Student: The target is the RNA-binding protein KhpA from Lentisphaerota, possibly just one domain of it: MPEDVKDLECFVDYVVRALVDYPDQVKVIYETRGQDESLIKIDCNKEDVGKIVGKKGKTIMAIRSLVSGAAGRMQKKVSVEVND

The starting design is an antibody Fv: VH: QVQLVQSGAEVKKPGASVKVSCKASGYNFDRYGISWVRQAPGQGIEWMGWIRIKDGKTNYAQKVQGRVTMTTDRSTSTAYMDLRSLRSDDTAVYYCARQPIYDDRYYDPSDIMAVWGQGTTVTVSS VL: DVVMTQSPLSLPVTLGQPASISCRSSQSLLDKDGDIDLNWFQQRPGQSPRRLIYKVSYLDSGVPDRFSGSGSGTDFTLKISRVEAEDVGFYYCMQDLDGRITFGGGTKVEIK

The predicted pose of the binder on its target:
């Protein structure tokens, strides 16, 4: 895992654990998708998916916006997905 | 890997019915919905409706209301679209696509029609 | 239902040049929460549609960054910064304001 993406993974992990009822079940998984593209996957308790997504996706879109902004300064594309 | 696989091509006469299947794999079928669209030869994409798998709630496009029934078989993770009283202008490629109808208030917009089936050609001719 | 109007209907482009596709809705797509669910799809010859962009400007995973989306209210744009041969096909906008989905009429992109 590239060192610069490690901070983004940690950020997502921190925020998600703060949003859910079962933080001990949160697992954040990083995948490389080719040059300068990565995917951060979030696994969690099924009852917590809605807390991460938020109403009409507002919470997950806020997370995506921050990750995308930070990744863009590193000239990378980083996507965030919630596994269910 | 998330995948939608549709049934094979159909040739029908006017007045008949067709039932297209869409088998899902690689995800929790019950947590989503399925949209159906069609595309007549040389034409754009027309939405036909969706079905929410969890409870079977449907929403049909006005143009096909009364002629379409969308159903599911949760034990086989398969959605069906049944179109009745076929006319020649129903000739089209029919697609299923995954809808994120998890909850009216808590859906991820990145899931809206992100996964598509390969299409099913339905030809209606005299 | 919301009518989605695309222009142009046909867009012949030279390889390596930019392309721009417009999509206009018959009413504002801004929902009561301040969100816009406007999507862009690509359909290559003989293939199923593929989503490129969701929520106006977010690129799907695996979509090249030469694609970008912008717009607000009723006016939306898909741009390709440098057209490649693989970009030939049809492009559709799609809205999902109230669960009743409508697509634009499509724009054919071809190499001249």
């Amino acid at each position: 895992m590239p060192e610069d993406v490690k901070d983004l993974e940690c950020f997502v992990d921190y925020v998600v654990r703060a949003l859910v009822d079962y933080p001990d079940q949160v697992k954040v998984i990083y995948e490389t998708r080719g040059q300068d593209e990565s995917l951060i996957k979030i696994d969690c308790n099924k009852e917590d998916v809605g807390k991460i997504v938020g109403k009409k996706g507002k919470t997950i879109m806020a997370i995506r916006s921050l990750v995308s902004g930070a990744a863009g300064r590193m000239q990378k594309k980083v996507s965030v997905e919630v596994n269910d | 890997q998330v995948q939608l696989v549709q049934s094979g091509a159909e040739v029908k006469k006017p007045g008949a019915s067709v039932k297209v299947s869409c088998k899902a794999s690689g995800y929790n079928f019950d947590r989503y919905g399925i949209s159906w669209v069609r595309q007549a030869p040389g034409q754009g994409i027309e939405w036909m409706g969706w079905i929410r798998i969890k409870d079977g709630k449907t929403n049909y496009a006005q143009k096909v209301q009364g002629r379409v029934t969308m159903t599911t078989d949760r034990s086989t993770s398969t959605a069906y679209m049944d179109l009745r009283s076929l006319r020649s202008d129903d000739t089209a490629v029919y697609y299923c696509a995954r809808q994120p109808i998890y909850d009216d208030r808590y859906y991820d917009p990145s899931d809206i029609m992100a996964v598509w089936g390969q299409g099913t050609t339905v030809t209606v001719s005299s | 239902d919301v009518v989605m109007t695309q222009s142009p209907l046909s867009l012949p482009v030279t390889l390596g040049q930019p392309a721009s596709i417009s999509c206009r809705s018959s009413q504002s797509l801004l929902d009561k929460d301040g969100d816009i669910d406007l999507n862009w799809f690509q359909q290559r010859p003989g293939q199923s549609p593929r989503r490129l962009i969701y929520k106006v400007s977010y690129l799907d995973s695996g979509v090249p960054d030469r694609f970008s989306g912008s717009g607000s209210g009723t006016d939306f744009t898909l741009k390709i910064s440098r057209v490649e041969a693989e970009d030939v096909g049809f492009y559709y906008c799609m809205q999902d304001l109230d669960g009743r989905i409508t697509f634009g009429g499509g724009t054919k992109v071809e190499i001249k």

Where do they meet?

Tutor: The site spans helical target residues such as Lys58, Met61 and Arg64, a loop from Gly54 to Gly57, and outlying residues including Lys77 and Asp84. Numbering runs sequentially along each chain, not by an antibody scheme. All structures and binding effects here are computed predictions, not experimental findings.

Student: Light Tyr54, in the framework, packs on target Met61. True or false: Y54Q is predicted to bind less tightly than the starting design.

Tutor: False; binding is roughly equal. Gln54 still lies against Met61, which may be enough. Light Tyr58 gains contact with target Arg64 but loses its hydrogen bond to Ser65. The start remains the current lead.

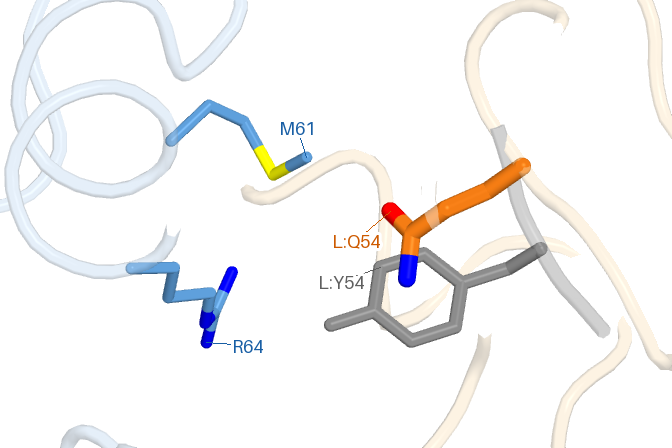
Light Y54Q near target Met61 and Arg64, with the old side chain gray, the new one orange and target residues blue. Throughout, dashed lines are the polar contacts of just the one model drawn; the text follows the consensus of the predictions, so the two can differ.

Student: Light Asp60, in CDR-L2, has a backbone hydrogen bond with target Lys77. Can D60E out-bind the current lead?

Tutor: No, it is predicted to fall short. Glu60 keeps the charge but has no stable contact with the target. Perhaps the longer side chain disturbs the local fit.

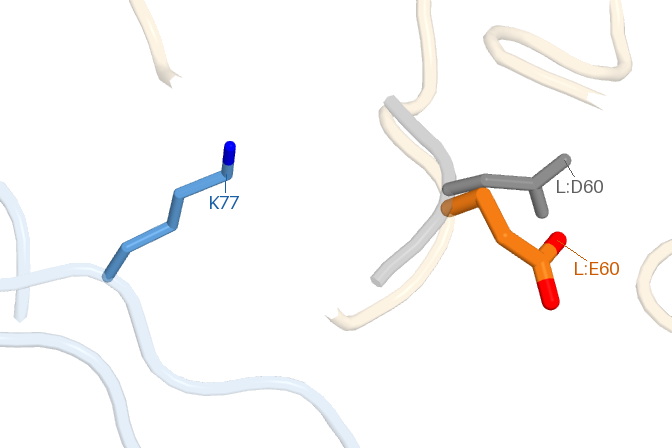
Light D60E near target Lys77.

Student: Light Tyr58, also in CDR-L2, rests on target Met61 and hydrogen-bonds to Ser65. Does Y58V raise, lower or preserve predicted binding?

Tutor: It preserves it. Valine cannot make that hydrogen bond but still touches Met61, so the bond seems dispensable in this design. Tyrosine stays.

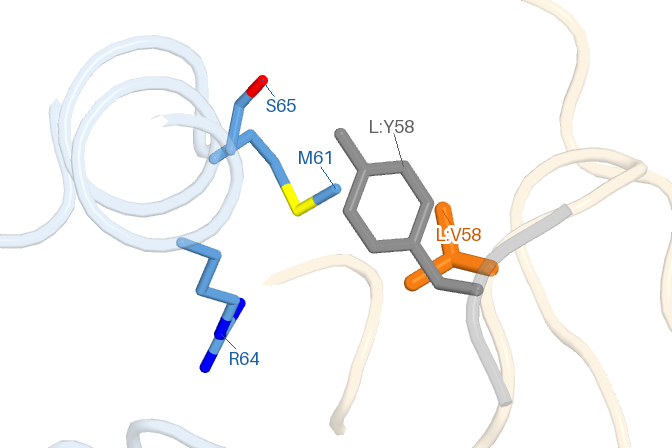
Light Y58V with target Met61, Arg64 and Ser65.

Student: Heavy Pro109, in CDR-H3, also sits against target Met61. Would P109Q tighten or loosen the modelled grip?

Tutor: Loosen it, greatly. The variant has no reliable pose, so its contacts are unknown. Proline restricts the backbone, and may hold this loop in shape.

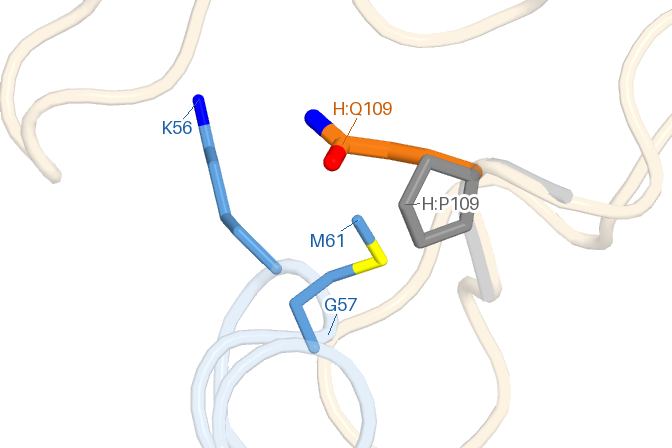
Heavy P109Q, laid onto the earlier design's pose, with target Lys56, Gly57 and Met61.

Student: Heavy Arg31, in CDR-H1, touches target Asp84 and Lys46, forming a salt bridge with the first but sharing the second's charge. Does R31Q sacrifice predicted strength?

Tutor: No, strength is preserved. Gln31 only grazes Asp84. Losing an attraction and a repulsion together may roughly cancel.

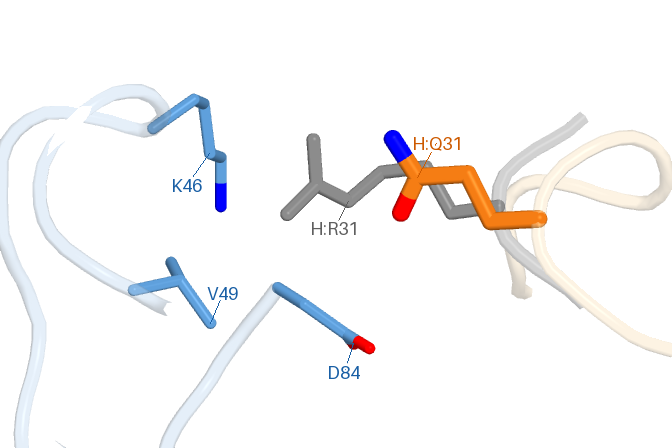
Heavy R31Q with target Lys46, Val49 and Asp84.

Student: Heavy R31E reverses the charge between those same two residues. True or false: predicted binding is weaker.

Tutor: False; it is about equal again. Glu31 makes no lasting contact, even with target Lys46. The arginine's bridge apparently adds little overall here, though neither substitution displaces it.

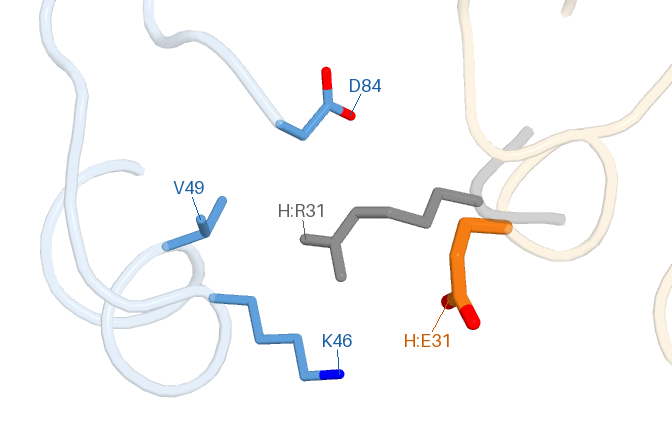
Heavy R31E with target Lys46, Val49 and Asp84.

Student: Light Asp35, in CDR-L1, forms a salt bridge with target Lys58. Can D35T out-bind the current lead?

Tutor: Yes, in the prediction it can, and it becomes the current lead. Thr35 packs against Lys58, while light Tyr58 loses its bond to target Ser65. Lysine has a long hydrocarbon stem, and a small neutral neighbor may suit it better than a charge that is costly to strip of water.

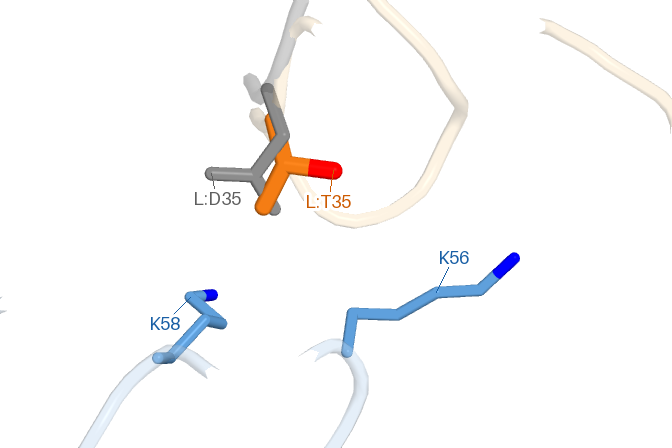
Light D35T with target Lys56 and Lys58.

Student: Consider heavy P109Y, which replaces the proline on target Met61 with an aromatic ring. What happens to predicted binding?

Tutor: It drops sharply, with no trustworthy pose. A larger packing surface does not seem to replace proline's compact shape or rigidity.

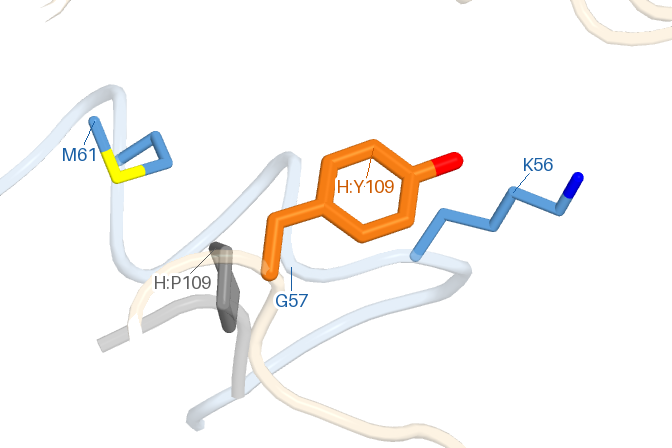
Heavy P109Y with target Lys56, Gly57 and Met61.

Student: In the current lead, light Tyr54 touches target Met61 and also hydrogen-bonds to Arg64. Would Y54S tighten or loosen the grip?

Tutor: Loosen it, the model says. Ser54 holds neither contact, although heavy Pro109 now touches target Gly57. Unlike glutamine, serine is probably too short to reach Met61.

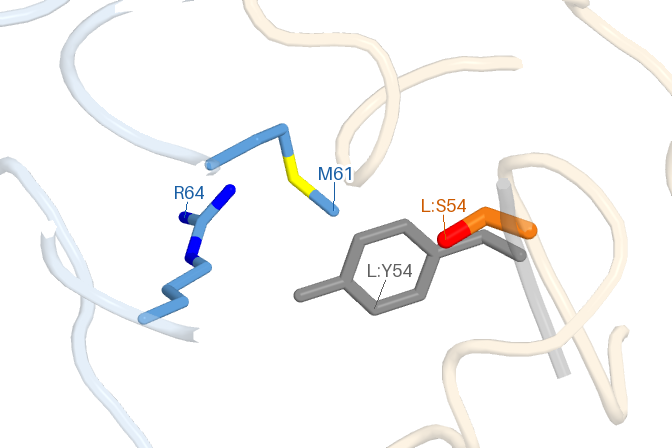
Light Y54S with target Met61 and Arg64.

Student: Heavy P109G removes the side chain that meets target Met61. Does that sacrifice strength?

Tutor: Yes, the predicted loss is large, and again no pose is dependable. With polar, bulky and tiny replacements all faring so poorly, crowding alone is an unlikely explanation. Proline's hold on the backbone would fit all three.

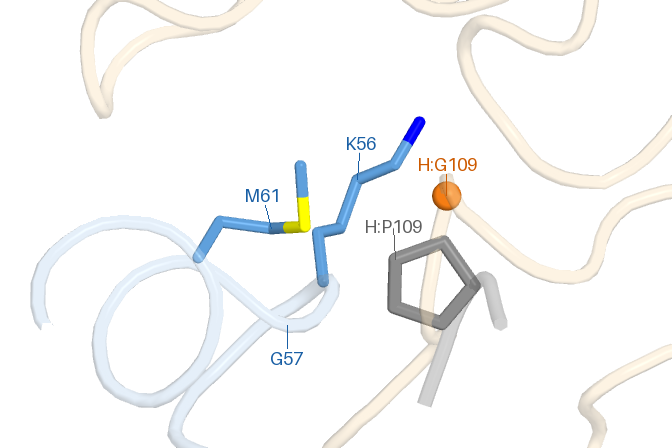
Heavy P109G with target Lys56, Gly57 and Met61.

Student: Heavy Tyr32, in CDR-H1, began hydrogen-bonded to target Asp84 but now only brushes it. True or false: Y32F is predicted to bind less tightly.

Tutor: False; it binds more tightly and becomes the current lead. Phe32 packs on Asp84, heavy Asn28 hydrogen-bonds to that residue's backbone, and light Tyr58 regains target Ser65. Shedding a hydroxyl that no longer bonds to the target may let the ring settle closer.

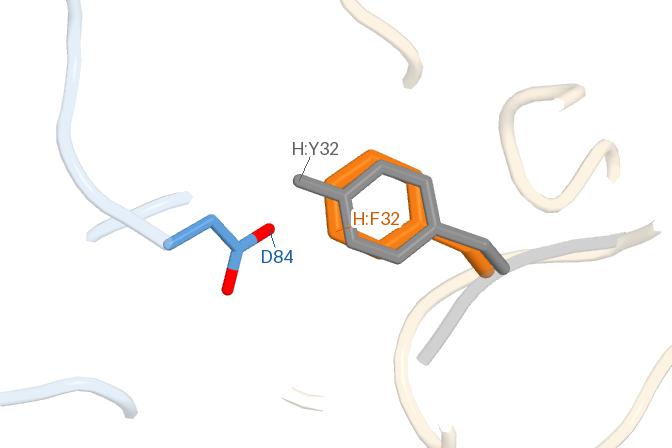
Heavy Y32F beside target Asp84.

Student: Its neighbor, heavy Gly33, has no steady contact with the target. Can G33L out-bind the current lead?

Tutor: No, predicted binding falls short. Leu33 finds no contact either, and heavy Asn28 loses its bond to target Asp84. The added bulk may distort CDR-H1.

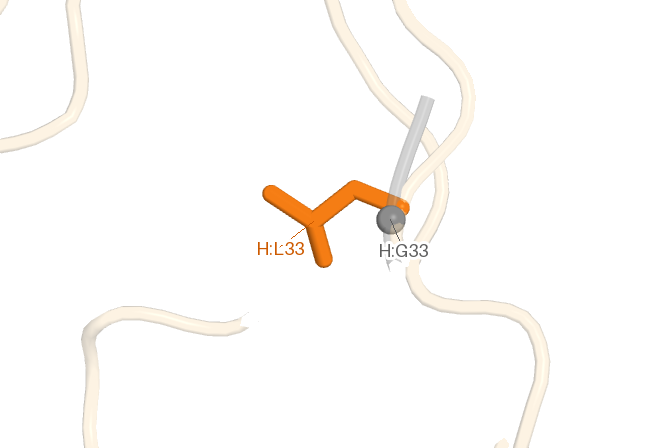
Heavy G33L, with no target residue close enough to be drawn.

Student: Heavy Arg31 still packs on target Asp84 and forms its salt bridge. Does R31F raise, lower or preserve predicted binding?

Tutor: It lowers it by a wide margin. Phe31 does not engage the target. Light Lys55 loses a hydrogen bond to the backbone of target Lys56, while light Leu59 picks up target Lys77. Since glutamine and glutamate were tolerated, albeit in an earlier lead, the lost bridge may not be the whole cause. A hydrophobic ring may simply suit this charged spot poorly.

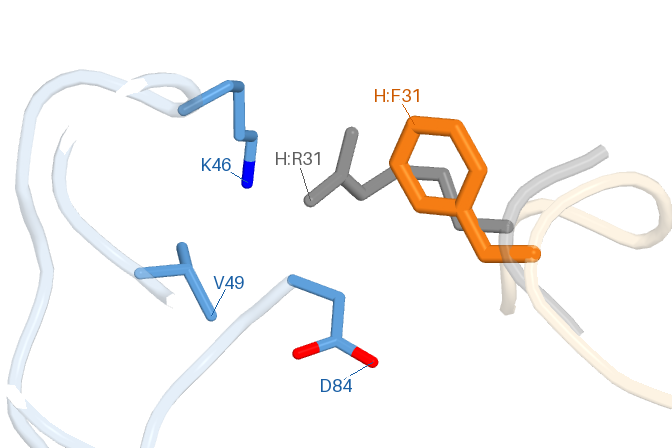
Heavy R31F with target Lys46, Val49 and Asp84.

Student: Heavy Tyr107, in CDR-H3, lies along target Lys56 and pairs backbone to backbone with Gly57. Would Y107S tighten or loosen the modelled grip?

Tutor: Loosen it, severely. The Gly57 bond survives, but the packing on Lys56 goes. Heavy Tyr106 also loses target Lys55, and heavy Asn28 and light Lys55 lose hydrogen bonds. Heavy Arg105 gains a backbone bond to target Lys55, yet the ring seems to provide support that backbone bonds cannot.

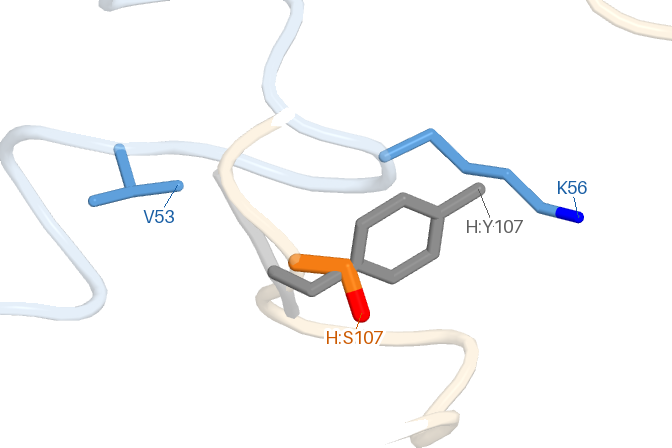
Heavy Y107S with target Val53 and Lys56.

Student: Light Tyr54 now just packs on target Met61. Does Y54F sacrifice predicted strength?

Tutor: No, strength improves, and this becomes the current lead. Phe54 keeps the Met61 contact, while heavy Asn28 loses its bond to target Asp84. The contacts do not explain the gain, but a ring without a hydroxyl plausibly suits methionine's nonpolar side chain.

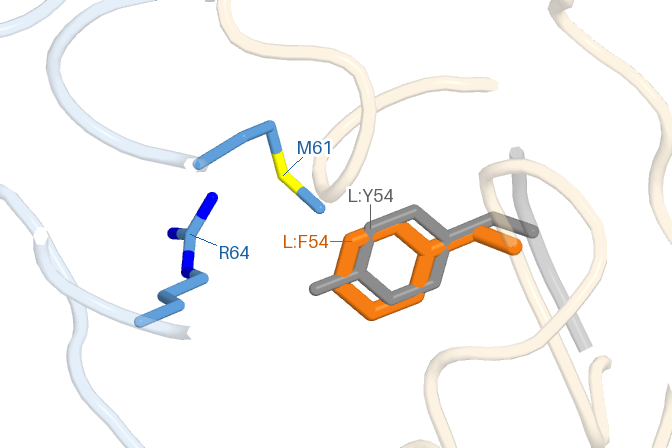
Light Y54F with target Met61 and Arg64.

Student: Light Tyr58 has both its contacts, with target Met61 and Ser65. True or false: Y58I is predicted to bind less tightly.

Tutor: True, much less. Ile58 keeps only Met61, and light Asp60 loses its bond to target Lys77. Heavy Arg105 stops packing on target Lys56 and nears the like-charged Lys55. Valine also gave up Ser65 and tied, so that bond alone is a poor explanation. Isoleucine's shape or the changed lead may be responsible.

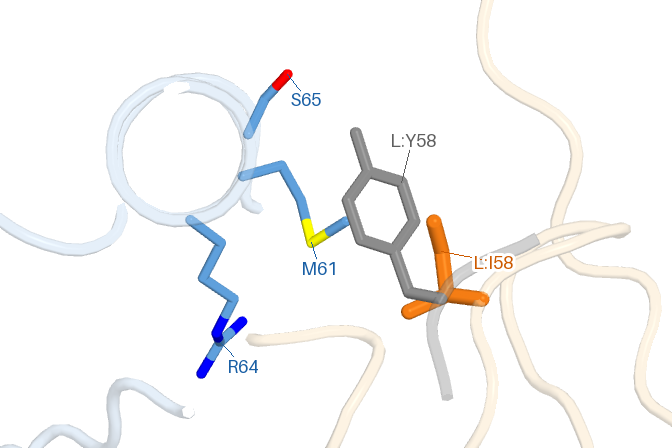
Light Y58I with target Met61, Arg64 and Ser65.

Student: Light Asp33, in CDR-L1, packs on target Lys56, forms a salt bridge with it, and has a backbone hydrogen bond with Lys58. Can D33E out-bind the current lead?

Tutor: No, it is predicted to tie. Glu33 loses the bridge but keeps the other contacts and adds packing on target Lys55. Heavy Arg105 trades one like-charged neighbor, target Lys56, for another, Lys55. The changes probably balance, and aspartate stays.

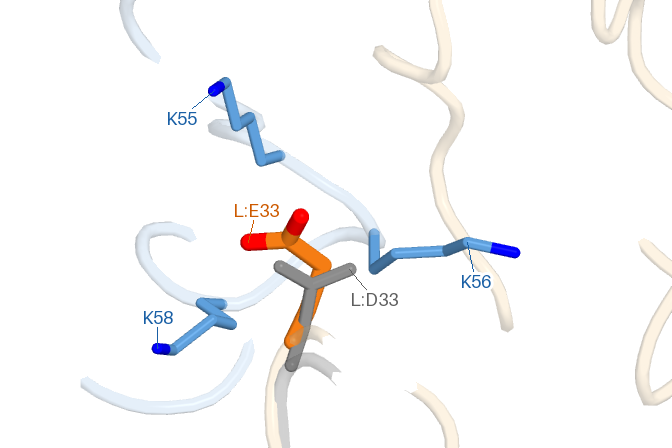
Light D33E with target Lys55, Lys56 and Lys58.

Student: Consider light D60Y, at the aspartate that has a backbone bond with target Lys77. Which way does predicted binding move?

Tutor: Down. Tyr60 keeps that bond, but light Ser61 loses a hydrogen bond to target Glu37, and heavy Arg105 no longer packs on target Lys56. As glutamate also did worse, aspartate's short side chain may be what suits this loop.

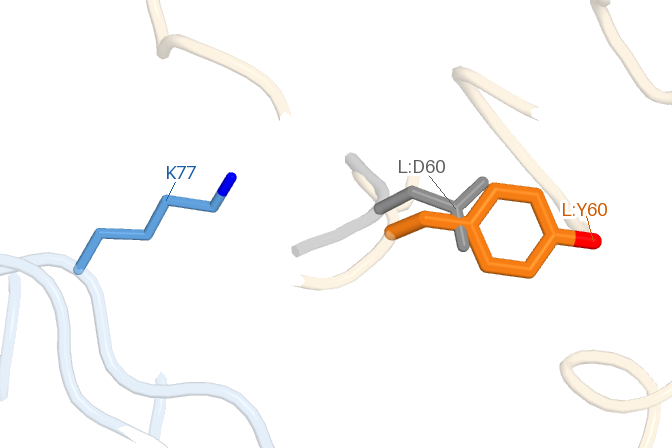
Light D60Y near target Lys77.

Student: Which design is best overall?

Tutor: The one combining heavy Y32F with light D35T and Y54F. Its predicted binding is far better than the start's, and its interface is modelled with confidence: VH: QVQLVQSGAEVKKPGASVKVSCKASGYNFDRFGISWVRQAPGQGIEWMGWIRIKDGKTNYAQKVQGRVTMTTDRSTSTAYMDLRSLRSDDTAVYYCARQPIYDDRYYDPSDIMAVWGQGTTVTVSS VL: DVVMTQSPLSLPVTLGQPASISCRSSQSLLDKDGTIDLNWFQQRPGQSPRRLIFKVSYLDSGVPDRFSGSGSGTDFTLKISRVEAEDVGFYYCMQDLDGRITFGGGTKVEIK

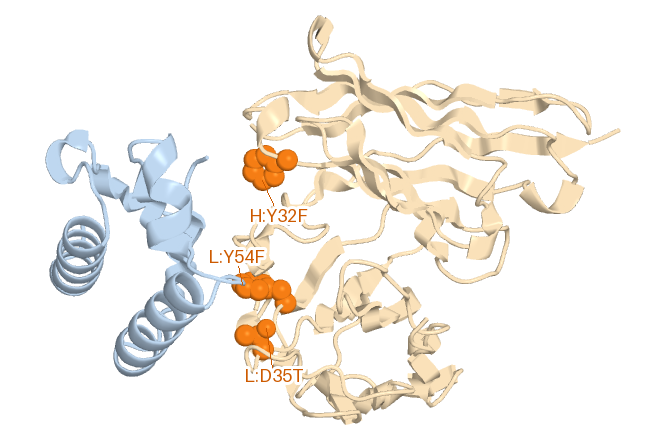
The whole final complex, with the target pale blue, the binder pale orange and side chains that differ from the start as orange spheres.

Student: So what does this target want from a binder?

Tutor: The predictions favor a CDR-H3 that keeps heavy Pro109 against target Met61 and the ring of heavy Tyr107 along target Lys56. Heavy Asp108 and light Asp31 form salt bridges with target Arg64 and Lys56, though no trial tests them.

Around target Met61, they favor phenylalanine at light 54 and keeping tyrosine at light 58. Elsewhere they favor neutral threonine at light 35 against target Lys58, phenylalanine at heavy 32 against target Asp84, and aspartate at light 60. Light 33 accepts either acidic residue, and heavy 31 tolerates the polar ones tried.

They argue against replacing heavy Pro109, shrinking heavy 107 or light 54 to serine, enlarging heavy Gly33 or light Asp60, and placing phenylalanine at heavy 31 or isoleucine at light 58. Although the site is rich in lysine, every predicted gain comes from removing a charge or a hydroxyl where the new side chain packs against the target.